The target is a PucR family transcriptional regulator ligand-binding domain-containing protein from Streptomyces.

Target sequence: MHVEDLLRLESLDLELLWGDEQQLVREITGVTATDLQDPTRFLRPGEVVLSGLVWWSPGNGTEKISRFVSALATAGAAALLAGEETHGAVPDELTRSCRENGIALLAVPSRTNFRAITEAV

Starting minibinder sequence: MRPDFTIRLEFYEDDGDQLIVELTVEFEKGPPHSYTFEVPPDFSDEELIEKARIFLKLLLGIPQ

A model of the two together, with the target as the first chain:
């Protein structure tokens, strides 16, 4: 399964926020659901990271976003799937950081539970 | 009636000032599903329960 295949799973209703062909053709080796600020010790290369972004808040989240996305890139994550439930939307700062670090970013609508994603991968 | 699942919490120390919690939901049928998050080491039961509720909702879509 590749990152782009997640978008073809219509039941998940995922939205691509950023990712070009290089990111979308990456093979997925697994999935990790996390709200750790630095999830590196629990990640393996090629995993998709699911996060509700519970650690994030408006106004002081820029440094936290940068560290989180940099950690994903260092660990070799294939993509970030960010939940819209916690904050109502995926922060634009997250999209910019993912673009800068070369990590595909997909939005998870609030009606799509993370269990459905982990069972599909 | 209650859902057919159980919840397990496992705690790990980190090099920082936080504890790592792994919340695992086990179903009678199907694979378990886990979510990791942080709590301060002096957390209250109320803080842990509130975070677990948030992450269970993300995993299952059902309020506790």
């Amino acid at each position: 399964m590749h990152v782009e295949d997640l978008l073809r799973l219509e039941s998940l209703d995922l939205e691509l926020l950023w990712g070009d062909e290089q990111q979308l053709v990456r093979e997925i080796t697994g999935v990790t659901a996390t709200d750790l600020q630095d999830p590196t010790r629990f990640l393996r290369p090629g995993e998709v990271v699911l996060s509700g972004l519970v650690w994030w808040s408006p106004g002081n989240g820029t440094e936290k976003i940068s560290r989180f996305v940099s950690a994903l890139a260092t660990a070799g994550a294939a993509a970030l799937l960010a939940g819209e439930e916690t904050h109502g939307a995926v922060p634009d700062e997250l999209t910019r950081s993912c673009r800068e670090n070369g990590i595909a970013l997909l939005a998870v609508p609030s009606r799509t539970n993370f269990r459905a994603i982990t069972e599909a991968v | 009636m209650r859902p057919d699942f159980t919840i397990r919490l496992e705690f790990y120390e980190d090099d920082g000032d936080q504890l790592i919690v792994e919340l695992t939901v086990e179903f009678e049928k199907g694979p378990p599903h886990s979510y990791t998050f942080e709590v301060p080491p002096d957390f209250s039961d109320e803080e842990l329960i509130e975070k677990a509720r948030i992450f269970l909702k993300l995993l299952l879509g059902i309020p506790q």

All structures and binding effects here are a computational model's estimates, not measurements.

What happens when the starting binder receives E13K and F37M?

The pair is predicted to be beneficial. On the binder's third strand, Phe37 only grazes target Asp35 and Leu36, whereas the flexible Met37 rests against target Val54, as binder Ile54 now does too. Binder residue 13 keeps its backbone hydrogen bond to target Arg41. The added hydrophobic contact may explain the gain, though neither mutation is tested alone. Both enter the template, the best design so far, on which the next step builds.

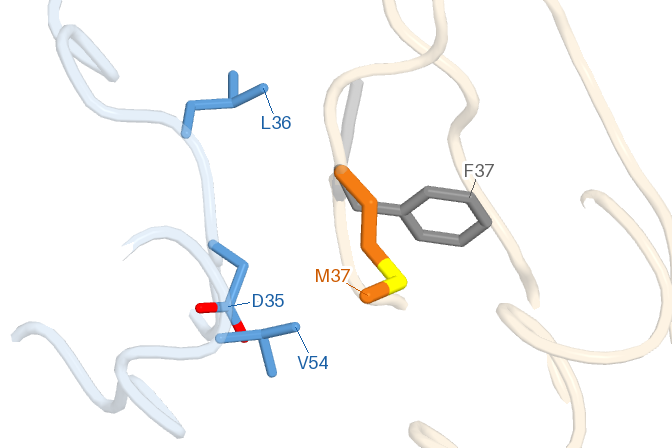
F37M beside target Asp35, Leu36 and Val54, with the old side chain gray, the new one orange and target residues blue. Throughout, dashed lines are the polar contacts of just the one model drawn; only those that persist from model to model count as bonds in the text.

How does the template respond to E38K, K57F and L59Q?

This variant is predicted to bind far worse and is dropped. In the binder's helix, Phe57 cannot form Lys57's salt bridge with target Glu85. Leu59 lies against target Phe114 and Arg115 and bonds to the latter's backbone; Gln59 instead makes a backbone hydrogen bond to target Thr118, and the binder shifts. Losing both charge pairing and nonpolar contact plausibly unseats the helix.

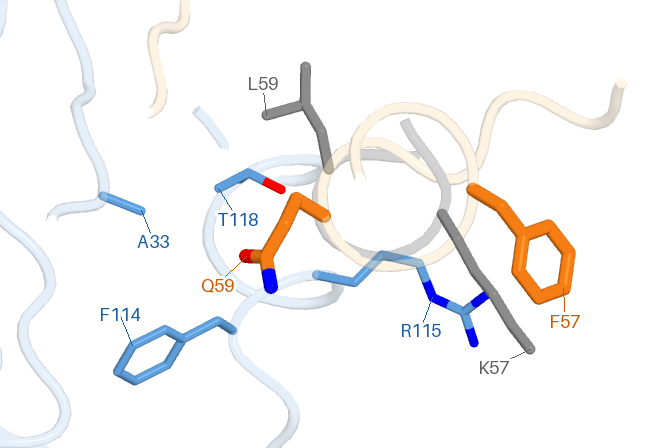
L59Q and K57F near target Ala33, Phe114, Arg115 and Thr118, with the old binder overlaid on the new pose.

What do F27M, E38R and L58D do together?

They are predicted to be strongly deleterious, so the template stays. Binder Leu58 nestles among target Gly52, Glu85 and Phe114, but Asp58 merely brushes target Arg115 in an altered pose. A carboxylate probably suits neither the aromatic ring nor the acidic neighbor. Met27 also gives up binder Phe27's contact with target Arg115.

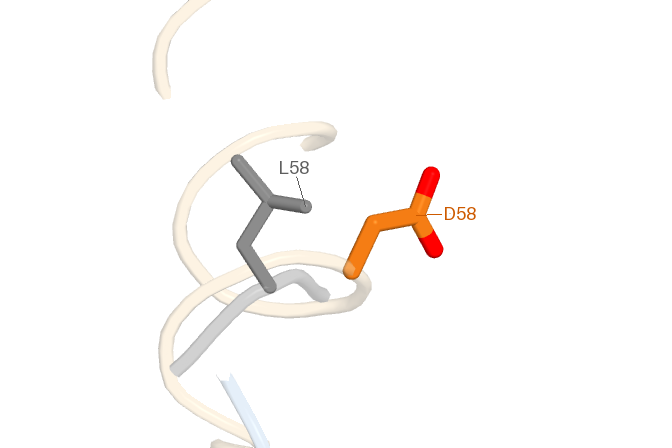
L58D with the old binder overlaid on the new pose and no target residue near enough to draw.

What about I20S, F27W and E38W?

The result is predicted to bind far worse and is set aside. In the template, binder Ile20 covers target Leu36 and Phe42, while Phe27 meets target Arg115. A small polar serine would presumably cover that hydrophobic patch poorly, but the variant cannot be placed reliably, so its contacts offer no explanation.

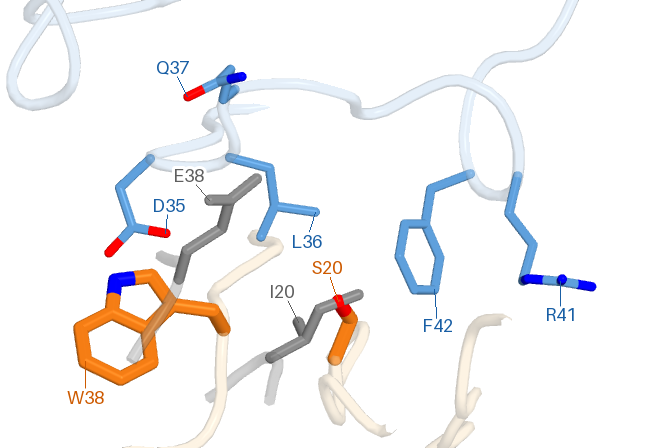
I20S and E38W with target Asp35, Leu36, Gln37, Arg41 and Phe42.

How do P3Q, E38K and L58K fare?

This step is predicted to be strongly deleterious and is not kept. No dependable binding arrangement emerges. Of the binder residues replaced, Pro3 has no stable contact and Glu38 only skims the target, so suspicion falls on the loss of Leu58. Lysine might seem a partner for target Glu85, yet the site beside target Phe114 appears to disfavor either charge.

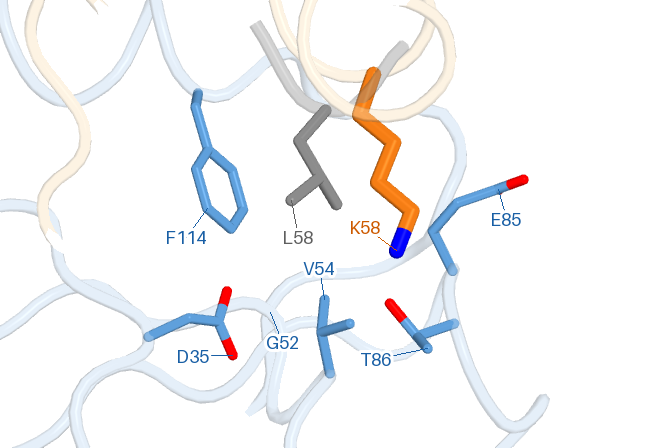
L58K, laid onto the template's pose, with target Asp35, Gly52, Val54, Glu85, Thr86 and Phe114.

What follows from P3E, H33L and M37F?

The design is predicted to bind better and becomes the template. Glu3, in a binder loop, gains a salt bridge with target Arg115. On the third strand, Leu33 gives up histidine's hydrogen bonds to target Thr118 and Glu119 and lies against Arg115 and Thr118. Restoring Phe37 loses the contact with target Val54, while binder Thr36 regains a backbone bond to target Ala33. Arginine offers both a charged tip and a hydrocarbon stem, so an acid and a leucine may suit it well, although no mutation can be credited alone.

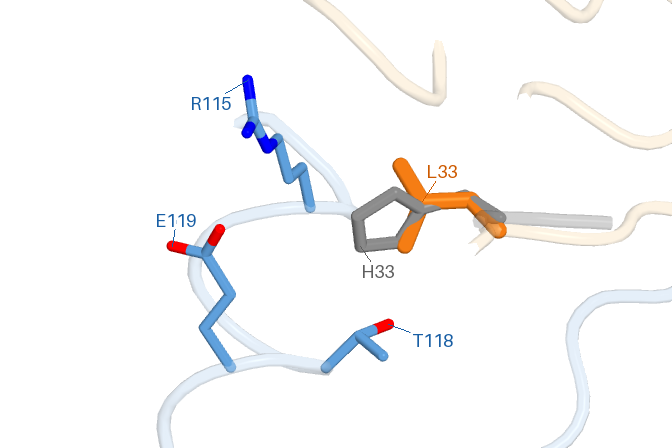
H33L with target Arg115, Thr118 and Glu119.

Where do E3W, I20D and L59Y lead?

The combination is predicted to bind far worse, leaving the template unchanged. Binder Trp3 loses the salt bridge to target Arg115. Asp20 gains one with target Arg41, but puts a charge against the hydrophobic Leu36 and Phe42. Binder Tyr59 adds contact with target Ala33, Phe114 and Arg115, while binder Tyr35 loses its hold on target Gly52 and Phe114. The new contacts may come at the expense of more useful ones.

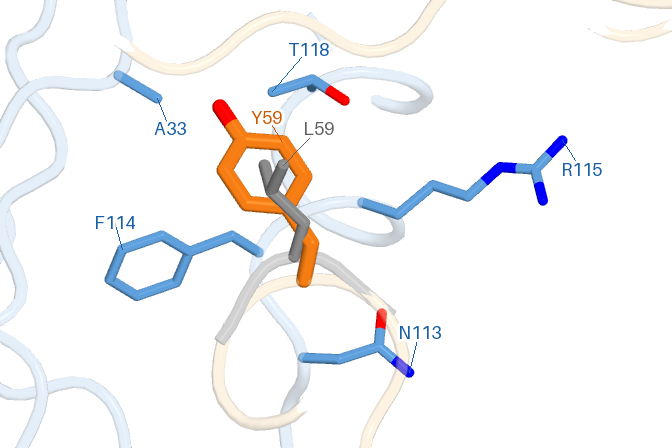
L59Y among target Ala33, Asn113, Phe114, Arg115 and Thr118.

What is the effect of G30A, F55Y and L58Y?

These mutations are predicted to be beneficial, and all are carried forward. Binder Tyr55 stays against target Asp35 and Val54 and adds a hydrogen bond to Asp35. Tyr58 retains leucine's contacts, reaches target Gly83, and hydrogen bonds to the backbone of target Gly52 and to both backbone and side chain of Thr86. Tyrosine plausibly fits because it offers nonpolar bulk and a polar tip without a charge. Binder Ala30 only brushes target Arg115, though its share cannot be separated out.

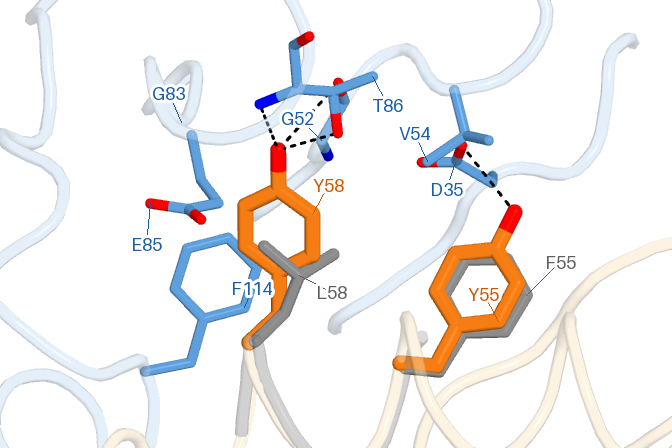
L58Y and F55Y with target Asp35, Gly52, Val54, Gly83, Glu85, Thr86 and Phe114.

How do I54V and L60F affect the new template?

The pair is predicted to bind worse and is discarded. Binder residue 54 makes only faint contact with target Val54 either way. At the helix end, Phe60 leans on target Arg115 but lacks Leu60's backbone hydrogen bond to target Asn113, suggesting that a larger side chain can disturb a useful backbone position.

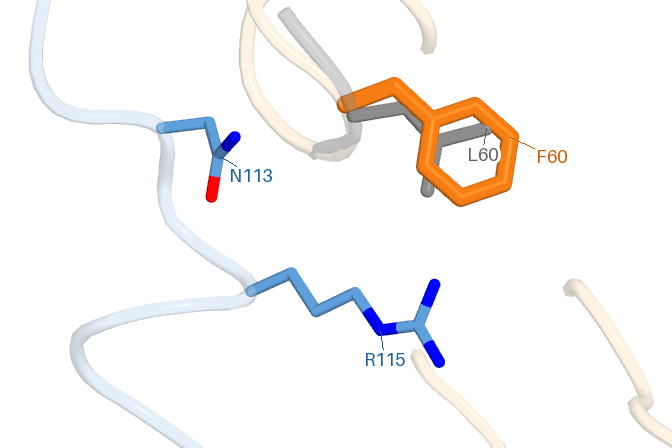
L60F beside target Asn113 and Arg115.

What comes of F27V, L33Q and T36E?

A strongly deleterious effect is predicted, and the template stands. Binder residues 27 and 33 keep their partners. Binder Thr36, however, pairs its backbone with target Ala33 and Asp35, hydrogen bonds to Thr34 and touches Leu36 and Phe42; Glu36 retains only the Asp35 and Leu36 contacts. Threonine favors strand geometry, so weakened strand pairing is a plausible cause.

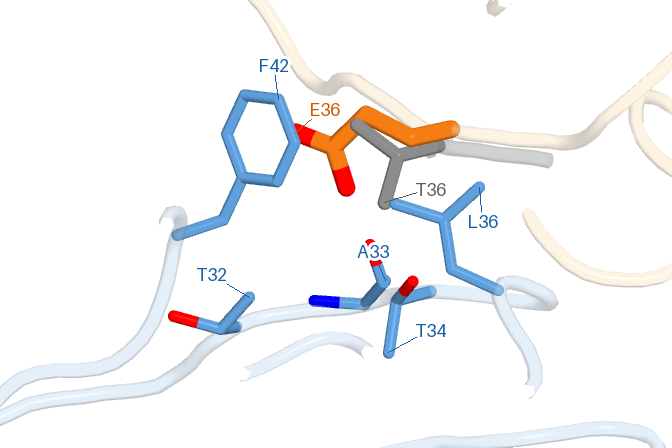
T36E with target Thr32, Ala33, Thr34, Leu36 and Phe42.

What happens with E22I, S34V and E46D?

This step is predicted to be neutral and is not adopted. Binder Ile22 comes just within reach of target Phe42, Val34 grazes target Ala33 as serine does, and residue 46 has no lasting contact. An added backbone hydrogen bond from binder Thr36 to target Thr34 brings no evident advantage.

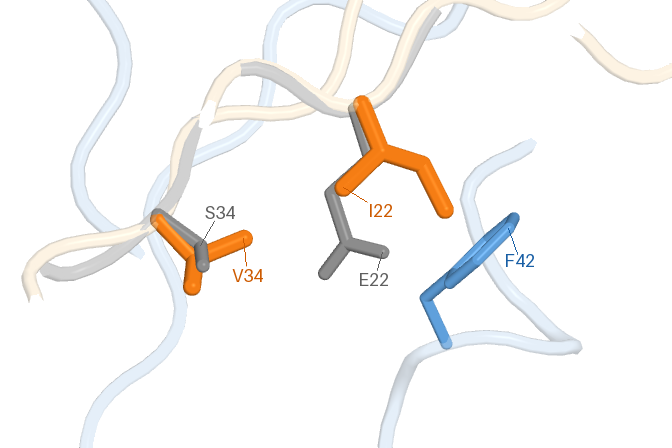
S34V and E22I with target Phe42.

And if E22I is paired with D4P?

The variant is predicted to bind about as well as the template, which is retained. Binder residue 4 does not engage the target in either form, and Ile22 again only skims target Phe42. A salt bridge appears between binder Asp14 and target Arg41, perhaps worth little because water competes for both charges.

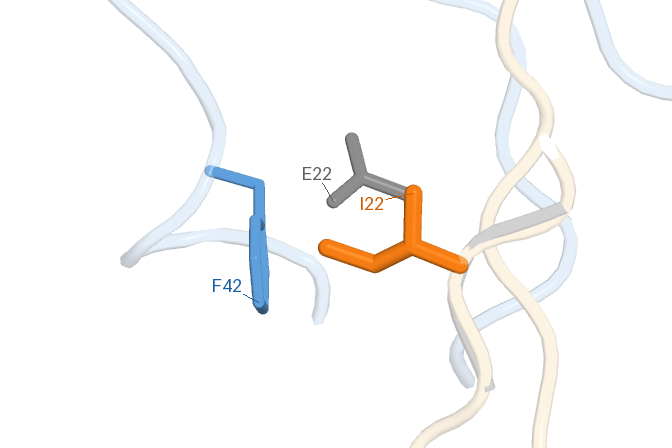
E22I near target Phe42.

How does S34V do alongside A52V?

The pair is predicted to be neutral, and neither is kept. Binder residue 34 still has only glancing contact with target Ala33, and helix residue 52 has no steady partner on the target. Extra hydrophobic bulk seems to offer little where it scarcely meets the target.

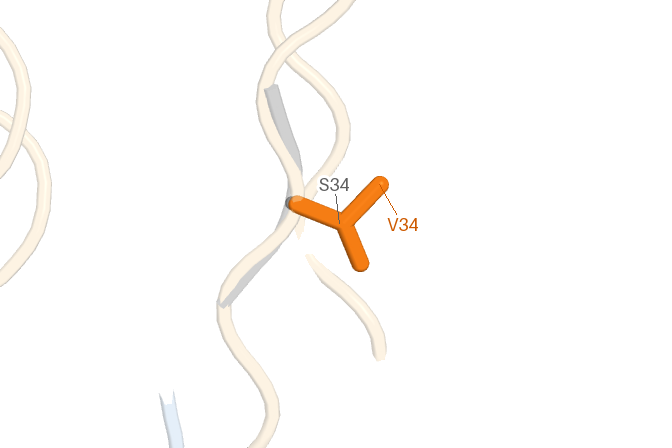
S34V, with no target residue near enough to draw.

What do E38L, L59Q and L60Y bring?

They are predicted to be strongly deleterious and are left behind. Binder Gln59 loses the backbone bond to target Arg115, and Tyr60 trades the bond to target Asn113 for contact with Ala33 and Thr118. Leu38 stays against target Leu36, but the binder moves and its Tyr35 lets go of target Gly52 and Phe114. Both steps containing L59Q shift the pose, hinting that Leu59 helps seat the helix.

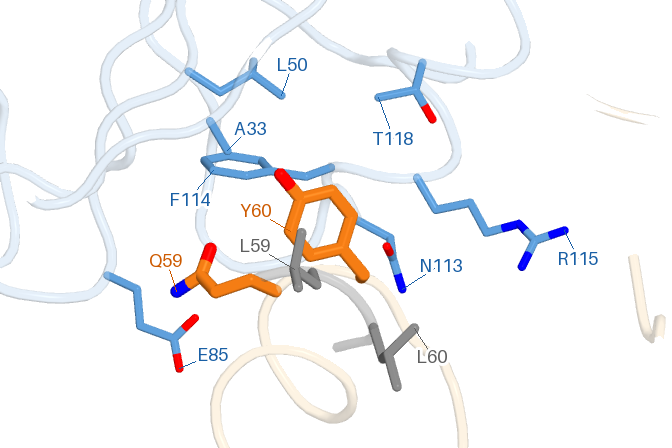
L60Y and L59Q with target Ala33, Leu50, Glu85, Asn113, Phe114, Arg115 and Thr118.

How does the template take K13E, F27Y and I54F?

The resulting design is predicted to bind far worse and is rejected. Binder Tyr27 adds a hydrogen bond to target Arg115, Phe54 settles against target Val54 and Thr86, and residue 13 remains marginal. Meanwhile, hydrogen bonds vanish between binder Tyr35 and target Asp35, and between binder Tyr58 and target Gly52. The bulky Phe54 may crowd the site Tyr58 occupies, though its effect is not isolated.

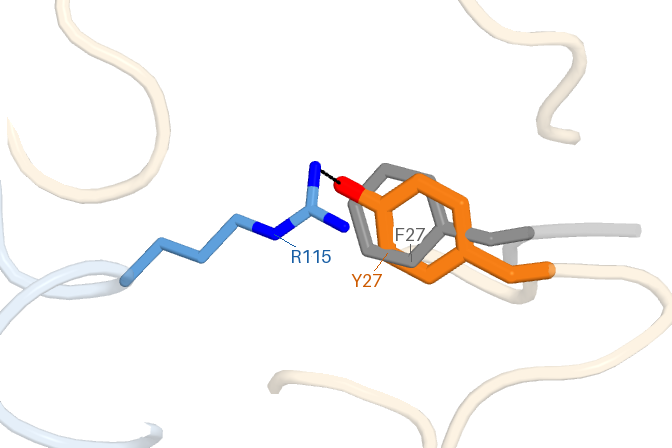
F27Y beside target Arg115.

What results from F27V, F37N and Y58R?

This variant is predicted to bind far worse, so the template holds. Its position on the target is too uncertain to assign contacts. Removing binder Tyr58 from its site among target Gly52, Thr86 and Phe114 is a likely cause, consistent with the other charged replacements there, but losing the binder's Phe27 and Phe37 could also matter.

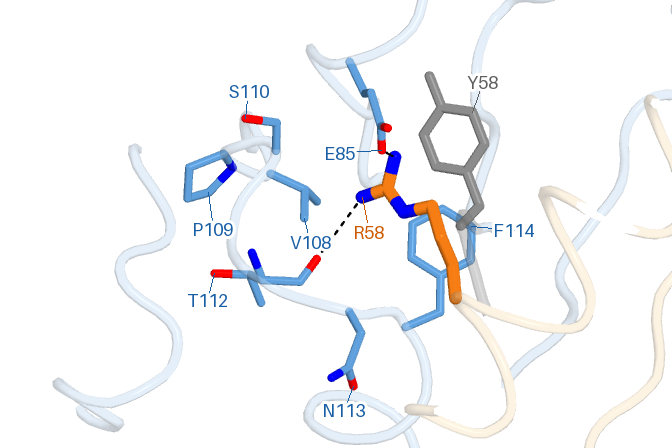
Y58R with target Glu85, Val108, Pro109, Ser110, Thr112, Asn113 and Phe114.

The best design overall carries P3E, E13K, G30A, H33L, F55Y and L58Y. It is predicted to bind far better than the starting binder, with a confidently modelled interface.

Final sequence: MREDFTIRLEFYKDDGDQLIVELTVEFEKAPPLSYTFEVPPDFSDEELIEKARIYLKYLLGIPQ

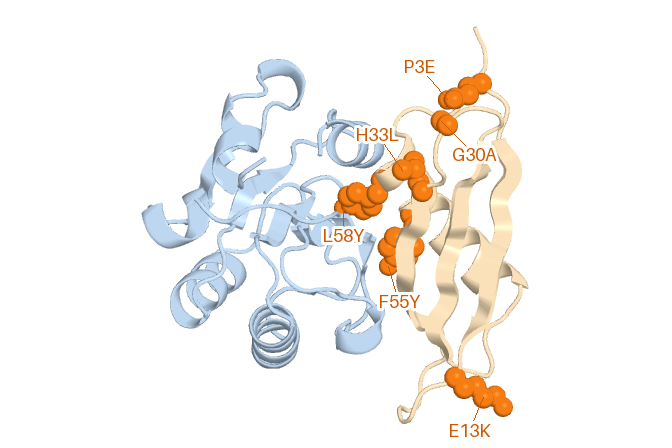
The final complex, with the target pale blue, the binder pale orange and side chains that differ from the start as orange spheres.

The predictions favor a binder that holds this target with both a strand and a helix, though the grouped mutations make each residue's role an inference. On the strand, they favor Thr36 pairing with the target backbone at Ala33 and Asp35, beside an aromatic Tyr35 reaching target Gly52 and Phe114. On the helix, they favor tyrosines at 55 and 58 for combined packing and hydrogen bonding, a positive Lys57 opposite target Glu85, and leucines at 59 and 60, whose backbones bond to target Arg115 and Asn113. Around these, hydrophobic binder Ile20 covers target Leu36 and Phe42, while acidic Glu3 and nonpolar Phe27 and Leu33 surround target Arg115.

The predictions disfavor designs with a charge at binder position 58, a polar residue at 20, or replacements for Phe27, Thr36, Glu38, Lys57, Leu59 or Leu60. They also give little reason to add bulk at the margins, or to gain a new contact at the cost of the hydrogen bonds made by the tyrosines and the backbone.